# A nanobody against ribosomal protein bS6

The starting design is a nanobody of 116 residues that takes up no well-defined position when modelled with its target. That target is bS6, a protein of the small ribosomal subunit, here from Nitrospirota.

Target sequence: MNIYESMIILNAAISDEEADTAVTRIKDLITGQGGEVLKVDVWGRRKLSYEIKKQKKGLYVLLFYKAPASTIRKLEELFKVFDTVVKYIIFRLGRKQVQNLEKAEPATETPAEQKIQG

Starting design: EVKLVESGGGLVQPGGSLRLSCAASGSISSFLFVGWYRQTPGKQRDLVADISKDGSTDYGDSVKGRFTISRDNTKNTVYLQMNSLKPEDTAVYYCYGIEVFRADYWGQGTQVTVSS

Structure prediction before any mutation:
Amino acid sequence: MNIYESMIILNAAISDEEADTAVTRIKDLITGQGGEVLKVDVWGRRKLSYEIKKQKKGLYVLLFYKAPASTIRKLEELFKVFDTVVKYIIFRLGRKQVQNLEKAEPATETPAEQKIQG
Amino acid sequence: EVKLVESGGGLVQPGGSLRLSCAASGSISSFLFVGWYRQTPGKQRDLVADISKDGSTDYGDSVKGRFTISRDNTKNTVYLQMNSLKPEDTAVYYCYGIEVFRADYWGQGTQVTVSS
């Protein structure tokens, strides 16, 4: 099991309900692979530094999650075909980064939300 | 709705071989991934092997070099060739599939028992 951080930029034109649906599908893929979502941090709609896929704004979602390394390949393939995802970056966190994450972010996970299996 | 049905499980001696099949009721050619998980009582399901839409494969560390996954899109079937079986491979083996817009698909499982 590794700990990951992913910045996902969604199409800013989608509704909040559509954004929630997209984030839920991503979380379900993670949990379906035996992972656990640690935190979801929605940064909101922000101006892009330059136009991406004819978009000048994106909806920024930061995810922290624990998953087997094999999950990353599946997430990347989902992101490539998932029309709502404009851009993504996936980082594997080291031990120090995980410790800082636990200290800097009070437990935001609700057991029911983070432990709901798809 | 696609249904996945596993077959080929059974009892085998250590060092033996088995071939598992997963028959789909519909097309699997559009699936992002198809593959196999296994589960022993009281543990989470572990990845055994999967194969992507473009044919790339991944294996769990404990089975690399011993197991081989393949898919036949014309028969909508996924195969797992298991060689050099060990008692530690004893588990229920589940076929699974991943589509973009639908939930993950899981079979009912087939028991594999490796015992002298």

All structures described here, and every gain, loss or tie in binding, are computed rather than measured. Residues are numbered sequentially along each chain, not by an antibody scheme. Each mutant is made from the current lead, the best design so far, and compared with it.

## Asp104 to Tyr

The Asp104 to Tyr mutant is predicted to be a weaker binder than the starting design, which remains the lead. The substitution replaces a small acid in CDR3 with a large, neutral aromatic. Neither design settles on the target, so contacts cannot explain the difference.

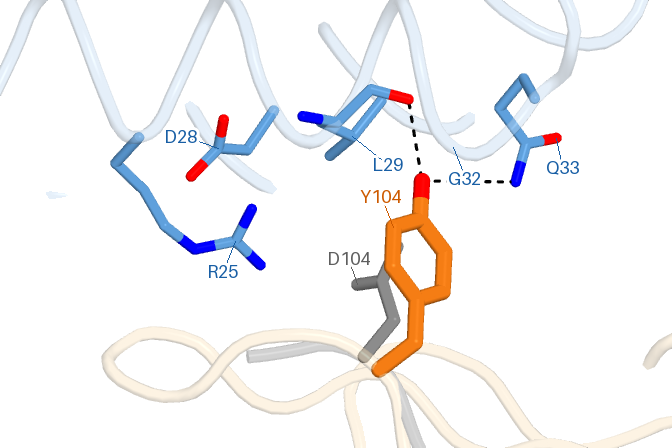
Asp104 to Tyr, with the old side chain in gray, the new one in orange, and target residues including Arg25, Asp28 and Gln33 in blue. Throughout, dashed lines are the polar contacts of just the one model drawn; the text follows the consensus of the predictions, so the two can differ.

## Asp58 to Glu and Tyr96 to Met

Carrying both Asp58 to Glu and Tyr96 to Met, the nanobody outperforms the starting design in predicted binding. A defined pose now appears. Glu58, in CDR2, lies against the target's Arg73 and forms a salt bridge with it, while Met96, at the base of CDR3, grazes the target's Lys74. This mutant alone cannot show which substitution matters, and both pass into the new lead.

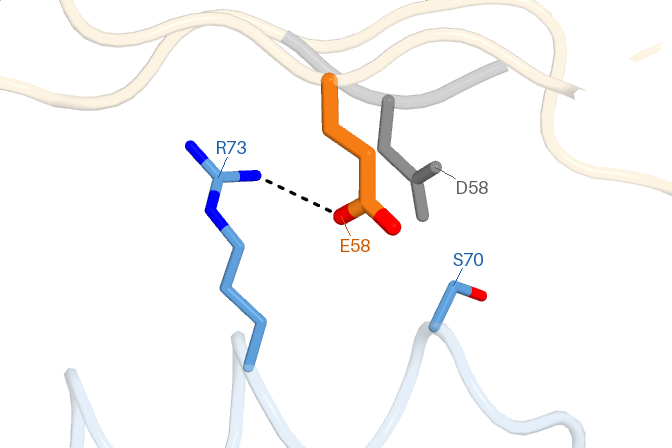
Asp58 to Glu, drawn with the target's Ser70 and Arg73.

## Phe33 to Ile

The computed verdict on Phe33 to Ile is that binding worsens. In the lead, this CDR1 ring rests on Arg73, Lys74 and Glu77 of a target helix, and with isoleucine the pose becomes uncertain. Charged residues like these have aliphatic stems, which a flat ring probably covers better than a short, branched side chain does.

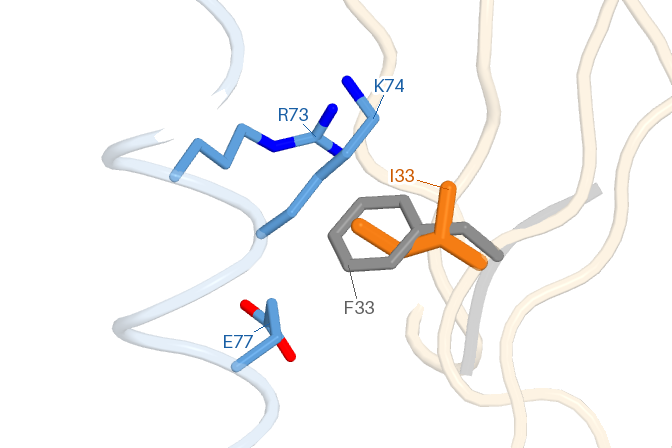
Phe33 to Ile, beside the target's Arg73, Lys74 and Glu77.

## Phe33 to Arg

Predicted binding after Phe33 to Arg is much weaker, and no reliable pose remains. Arginine could in principle pair with the target's Glu77, but it gives up the phenyl ring and brings positive charge toward the target's Arg73 and Lys74.

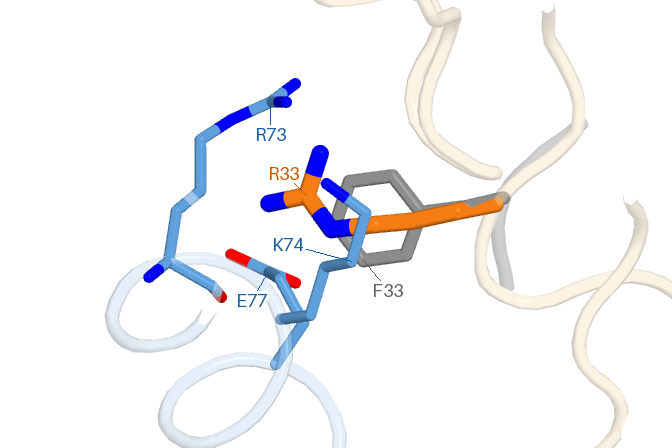
Phe33 to Arg, laid onto the lead's pose, with the target's Arg73, Lys74 and Glu77.

## Phe33 to Trp

Modelled with the target, the Phe33 to Trp mutant appears to be a far weaker binder. The defined pose is lost again, so aromatic character is not enough. The larger indole may not fit where phenylalanine meets the helix.

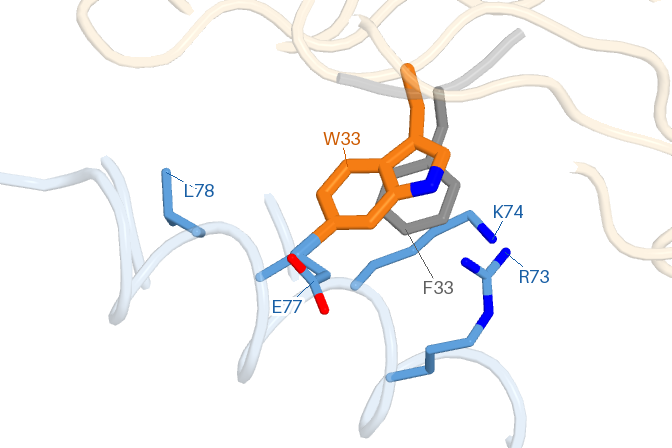
Phe33 to Trp, with the target's Arg73, Lys74, Glu77 and Leu78.

## Glu58 to Asp

With Glu58 to Asp, the nanobody roughly matches the lead in predicted binding. The shorter acid loses the salt bridge and only brushes the target's Arg73, at little apparent cost. This mutant differs from the starting design by Tyr96 to Met alone, which points to methionine as the main source of the earlier gain, although its light contact does not explain why. The lead keeps Glu58.

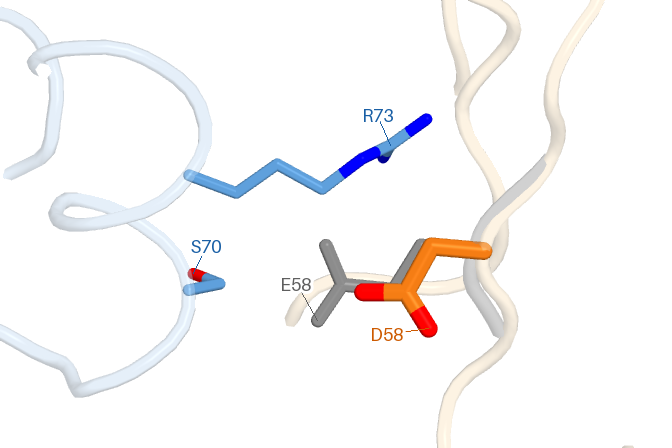
Glu58 to Asp, near the target's Ser70 and Arg73.

## Ile98 to Asn and Phe101 to Ala

For Ile98 to Asn together with Phe101 to Ala, the prediction is sharply worsened binding. In the lead, these CDR3 side chains lie against the target's Lys74 and Phe82, respectively, whereas the mutant has no settled position. Both substitutions remove nonpolar surface, and either or both could be responsible.

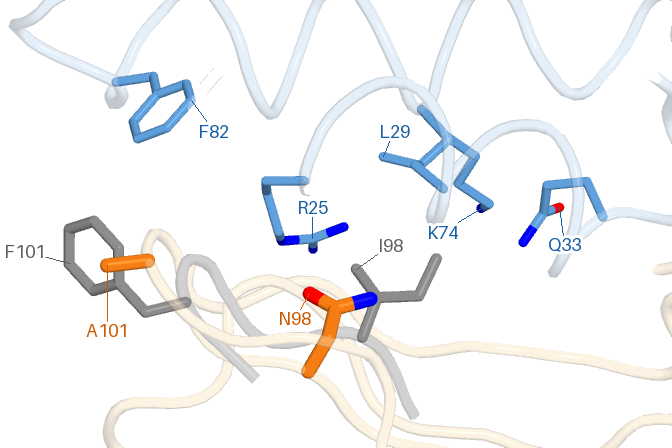
Ile98 to Asn and Phe101 to Ala, with target residues including Leu29, Lys74 and Phe82.

## Glu58 to Tyr

Binding after Glu58 to Tyr is expected to be about the same. Tyrosine makes only glancing contact with the target's Arg73 and cannot form a salt bridge. Position 58 thus seems to need neither a charge nor a particular size, and the lead is unchanged.

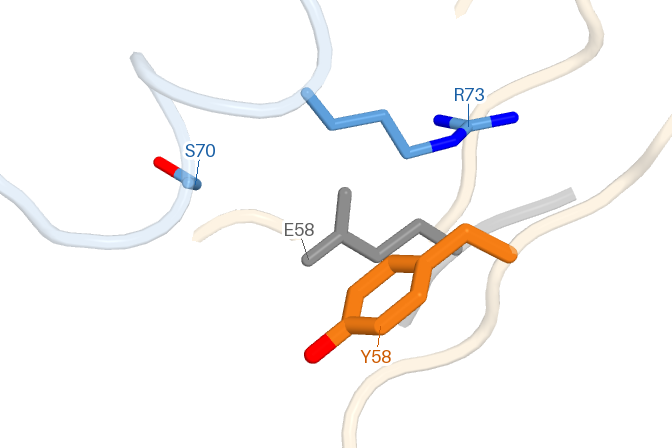
Glu58 to Tyr, alongside the target's Ser70 and Arg73.

## Ile98 to Glu

The Ile98 to Glu mutant emerges from modelling as a far weaker binder. An acid might seem a natural partner for the target's Lys74, yet the pose dissolves. Isoleucine probably serves as a nonpolar surface against the lysine, in a place where a carboxylate would be costly to strip of water.

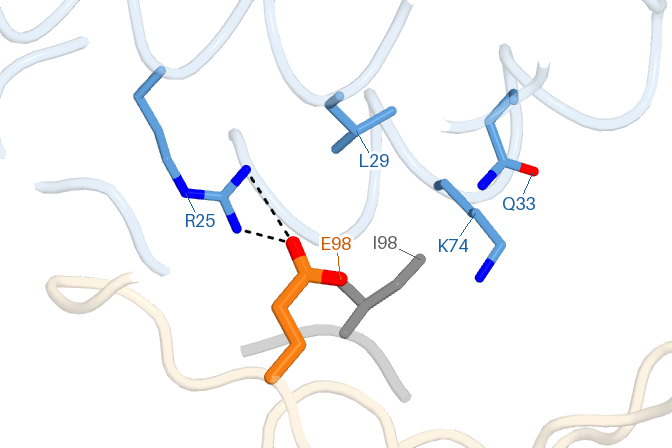
Ile98 to Glu, among the target's Arg25, Leu29, Gln33 and Lys74.

## Phe33 to Leu

Bearing Phe33 to Leu, the nanobody falls far short of the lead in predicted binding. Leucine is hydrophobic, but it too fails to hold a pose. Taken with isoleucine, arginine and tryptophan, this suggests that the target's Arg73, Lys74 and Glu77 suit both the flatness and the size of a phenyl ring.

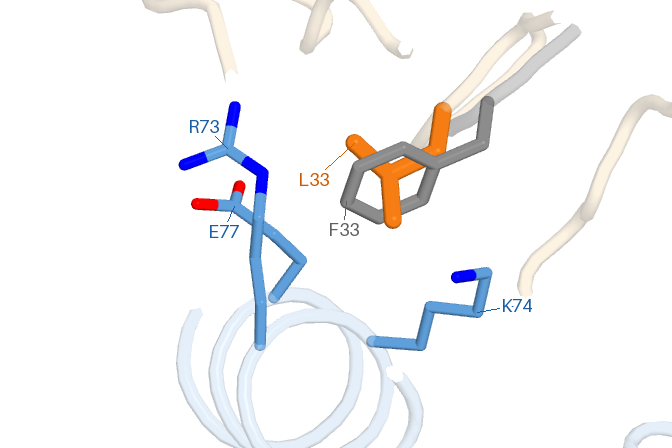
Phe33 to Leu, next to the target's Arg73, Lys74 and Glu77.

## Thr57 to Ala

The computed verdict on Thr57 to Ala is that binding holds about steady. Either residue at this CDR2 position only skims the target's Arg73, so the threonine hydroxyl seems to add little. The substitution is not carried forward.

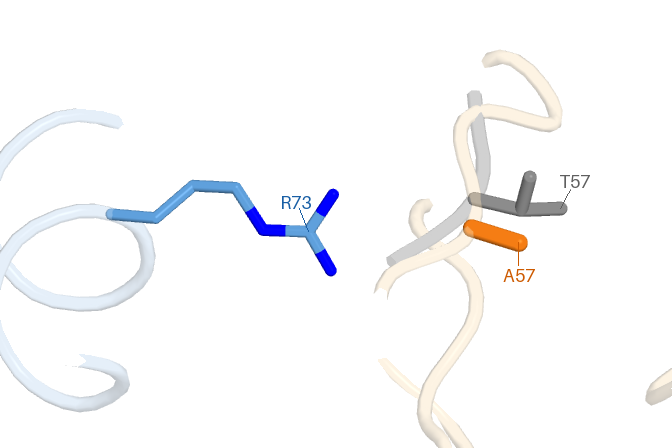
Thr57 to Ala, with the target's Arg73.

## Val100 to Pro

Predicted binding after Val100 to Pro is stronger, and this mutant becomes the lead. Valine, in CDR3, makes a backbone hydrogen bond to the target's Arg25 and nestles against its Leu78, Val81 and Phe82. Proline keeps the hydrogen bond but, of that nonpolar patch, packs only against Val81. The contacts therefore do not account for the gain, which may come from proline stiffening the loop in a suitable shape.

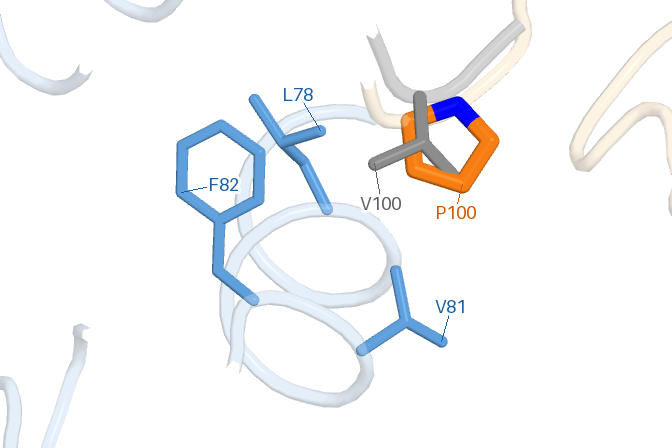
Val100 to Pro, facing the target's Leu78, Val81 and Phe82.

## Asp50 to Glu

In the modelled complex, the Asp50 to Glu mutant is seemingly a much weaker binder. Asp50, in CDR2, forms salt bridges with the target's Arg73 and Lys74, while the glutamate version has no dependable pose. The charge is unchanged, so the extra methylene probably pushes the carboxylate out of position.

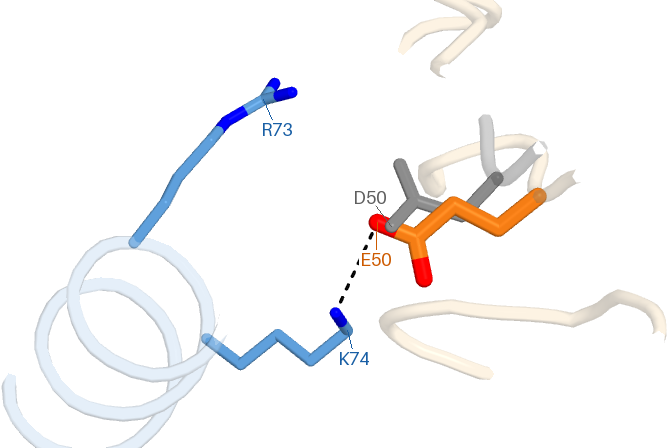
Asp50 to Glu, with the target's Arg73 and Lys74.

## Ser56 to Trp

With Ser56 to Trp, the nanobody is predicted to underperform the lead. This CDR2 serine hydrogen-bonds to the target's Arg73 through both backbone and side chain, and tryptophan replaces those bonds with packing. The binder's Glu58 also gains packing against Arg73, but its Asp54 comes close to the target's like-charged Glu77. The lost bonds and this repulsion plausibly outweigh the added surface.

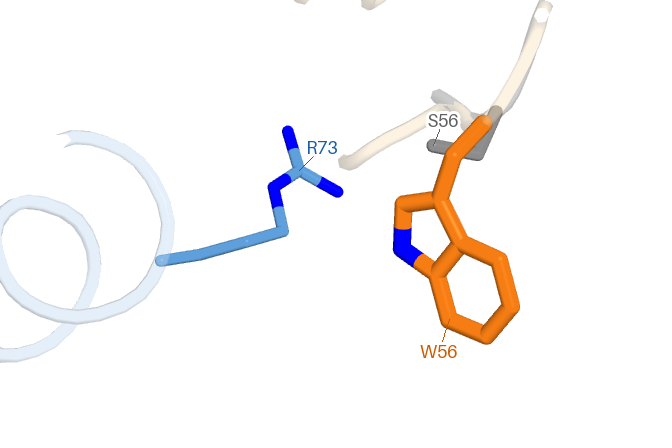
Ser56 to Trp, beside the target's Arg73.

## Ala103 to Gly

For Ala103 to Gly, the prediction is improved binding, making this the new lead. Alanine at this CDR3 position has no consistent target contact, and glycine only brushes the target's Arg25. Elsewhere, the binder's Leu32 gains packing against the target's Glu77, while the binder's Arg102 loses a backbone hydrogen bond to Arg25. Glycine's backbone freedom may let the nanobody seat itself better, though these mixed changes leave the cause open.

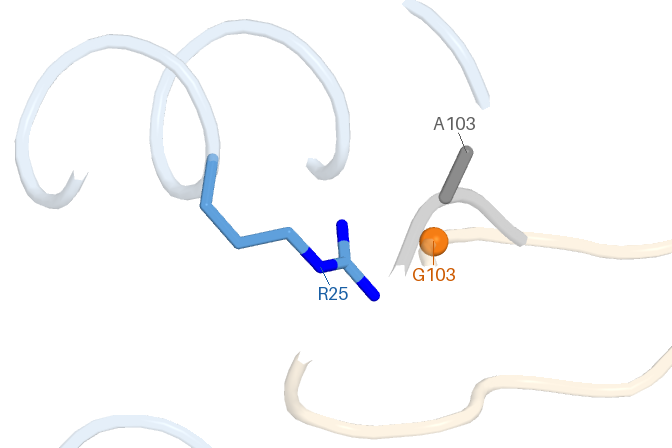
Ala103 to Gly, near the target's Arg25.

## Ser56 to Thr and Ile98 to Trp

Binding after Ser56 to Thr combined with Ile98 to Trp is expected to be far weaker, and neither is kept. In the lead, Ser56 hydrogen-bonds to the target's Arg73, and Ile98 sits against the target's Leu29 and Lys74. The mutant has no clear pose. Both substitutions add bulk and could crowd the interface, but their effects cannot be separated.

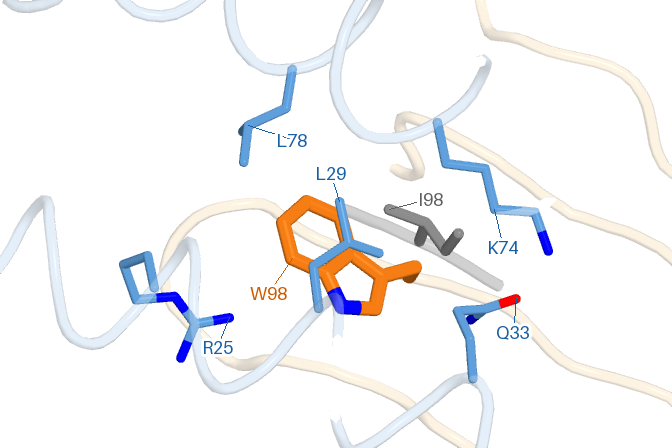
Ile98 to Trp, with target residues including Leu29, Lys74 and Leu78.

## The resulting design

The best design overall carries Asp58 to Glu, Tyr96 to Met, Val100 to Pro and Ala103 to Gly. Its predicted binding is far better than that of the starting design, and its modelled interface is moderately confident.

Final design: EVKLVESGGGLVQPGGSLRLSCAASGSISSFLFVGWYRQTPGKQRDLVADISKDGSTEYGDSVKGRFTISRDNTKNTVYLQMNSLKPEDTAVYYCMGIEPFRGDYWGQGTQVTVSS

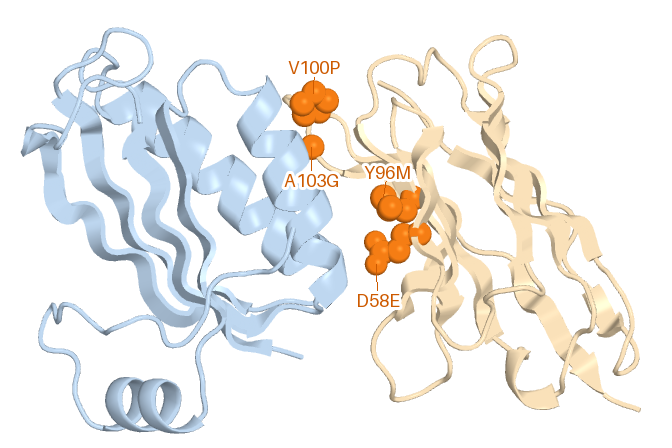
The whole final complex, with the target in pale blue, the binder in pale orange, and side chains that differ from the start as orange spheres.

## What this target asks of a binder

The modelled site is largely helical, mixing charged side chains with a nonpolar patch. Around the target's Arg73, Lys74 and Glu77, the predictions favor a precise fit from the binder: a phenyl ring at 33, a short acid at 50 and a small hydrogen-bonding residue at 56. They also favor nonpolar isoleucine at 98, against the target's Leu29 and Lys74. Positions 57 and 58 tolerate the alternatives tried, even when a salt bridge is lost.

The binder's Leu32, Pro100 and Phe101 together cover the target's Leu78, Val81 and Phe82. The target's Arg25 engages the binder's backbone at Glu99 and Pro100 and pairs with its Asp104, which argues for keeping that acid. Framework Tyr37 adds a hydrogen bond to the target's Gln33. Of these binder residues, only positions 100 and 104 are tested singly.

The predictions further favor methionine at 96, proline at 100 and glycine at 103, perhaps more for how they shape CDR3 than for what they touch. They weigh against reshaping Phe33, lengthening Asp50, placing a bulky ring at 56, or putting an acid at 98 merely because a lysine is near.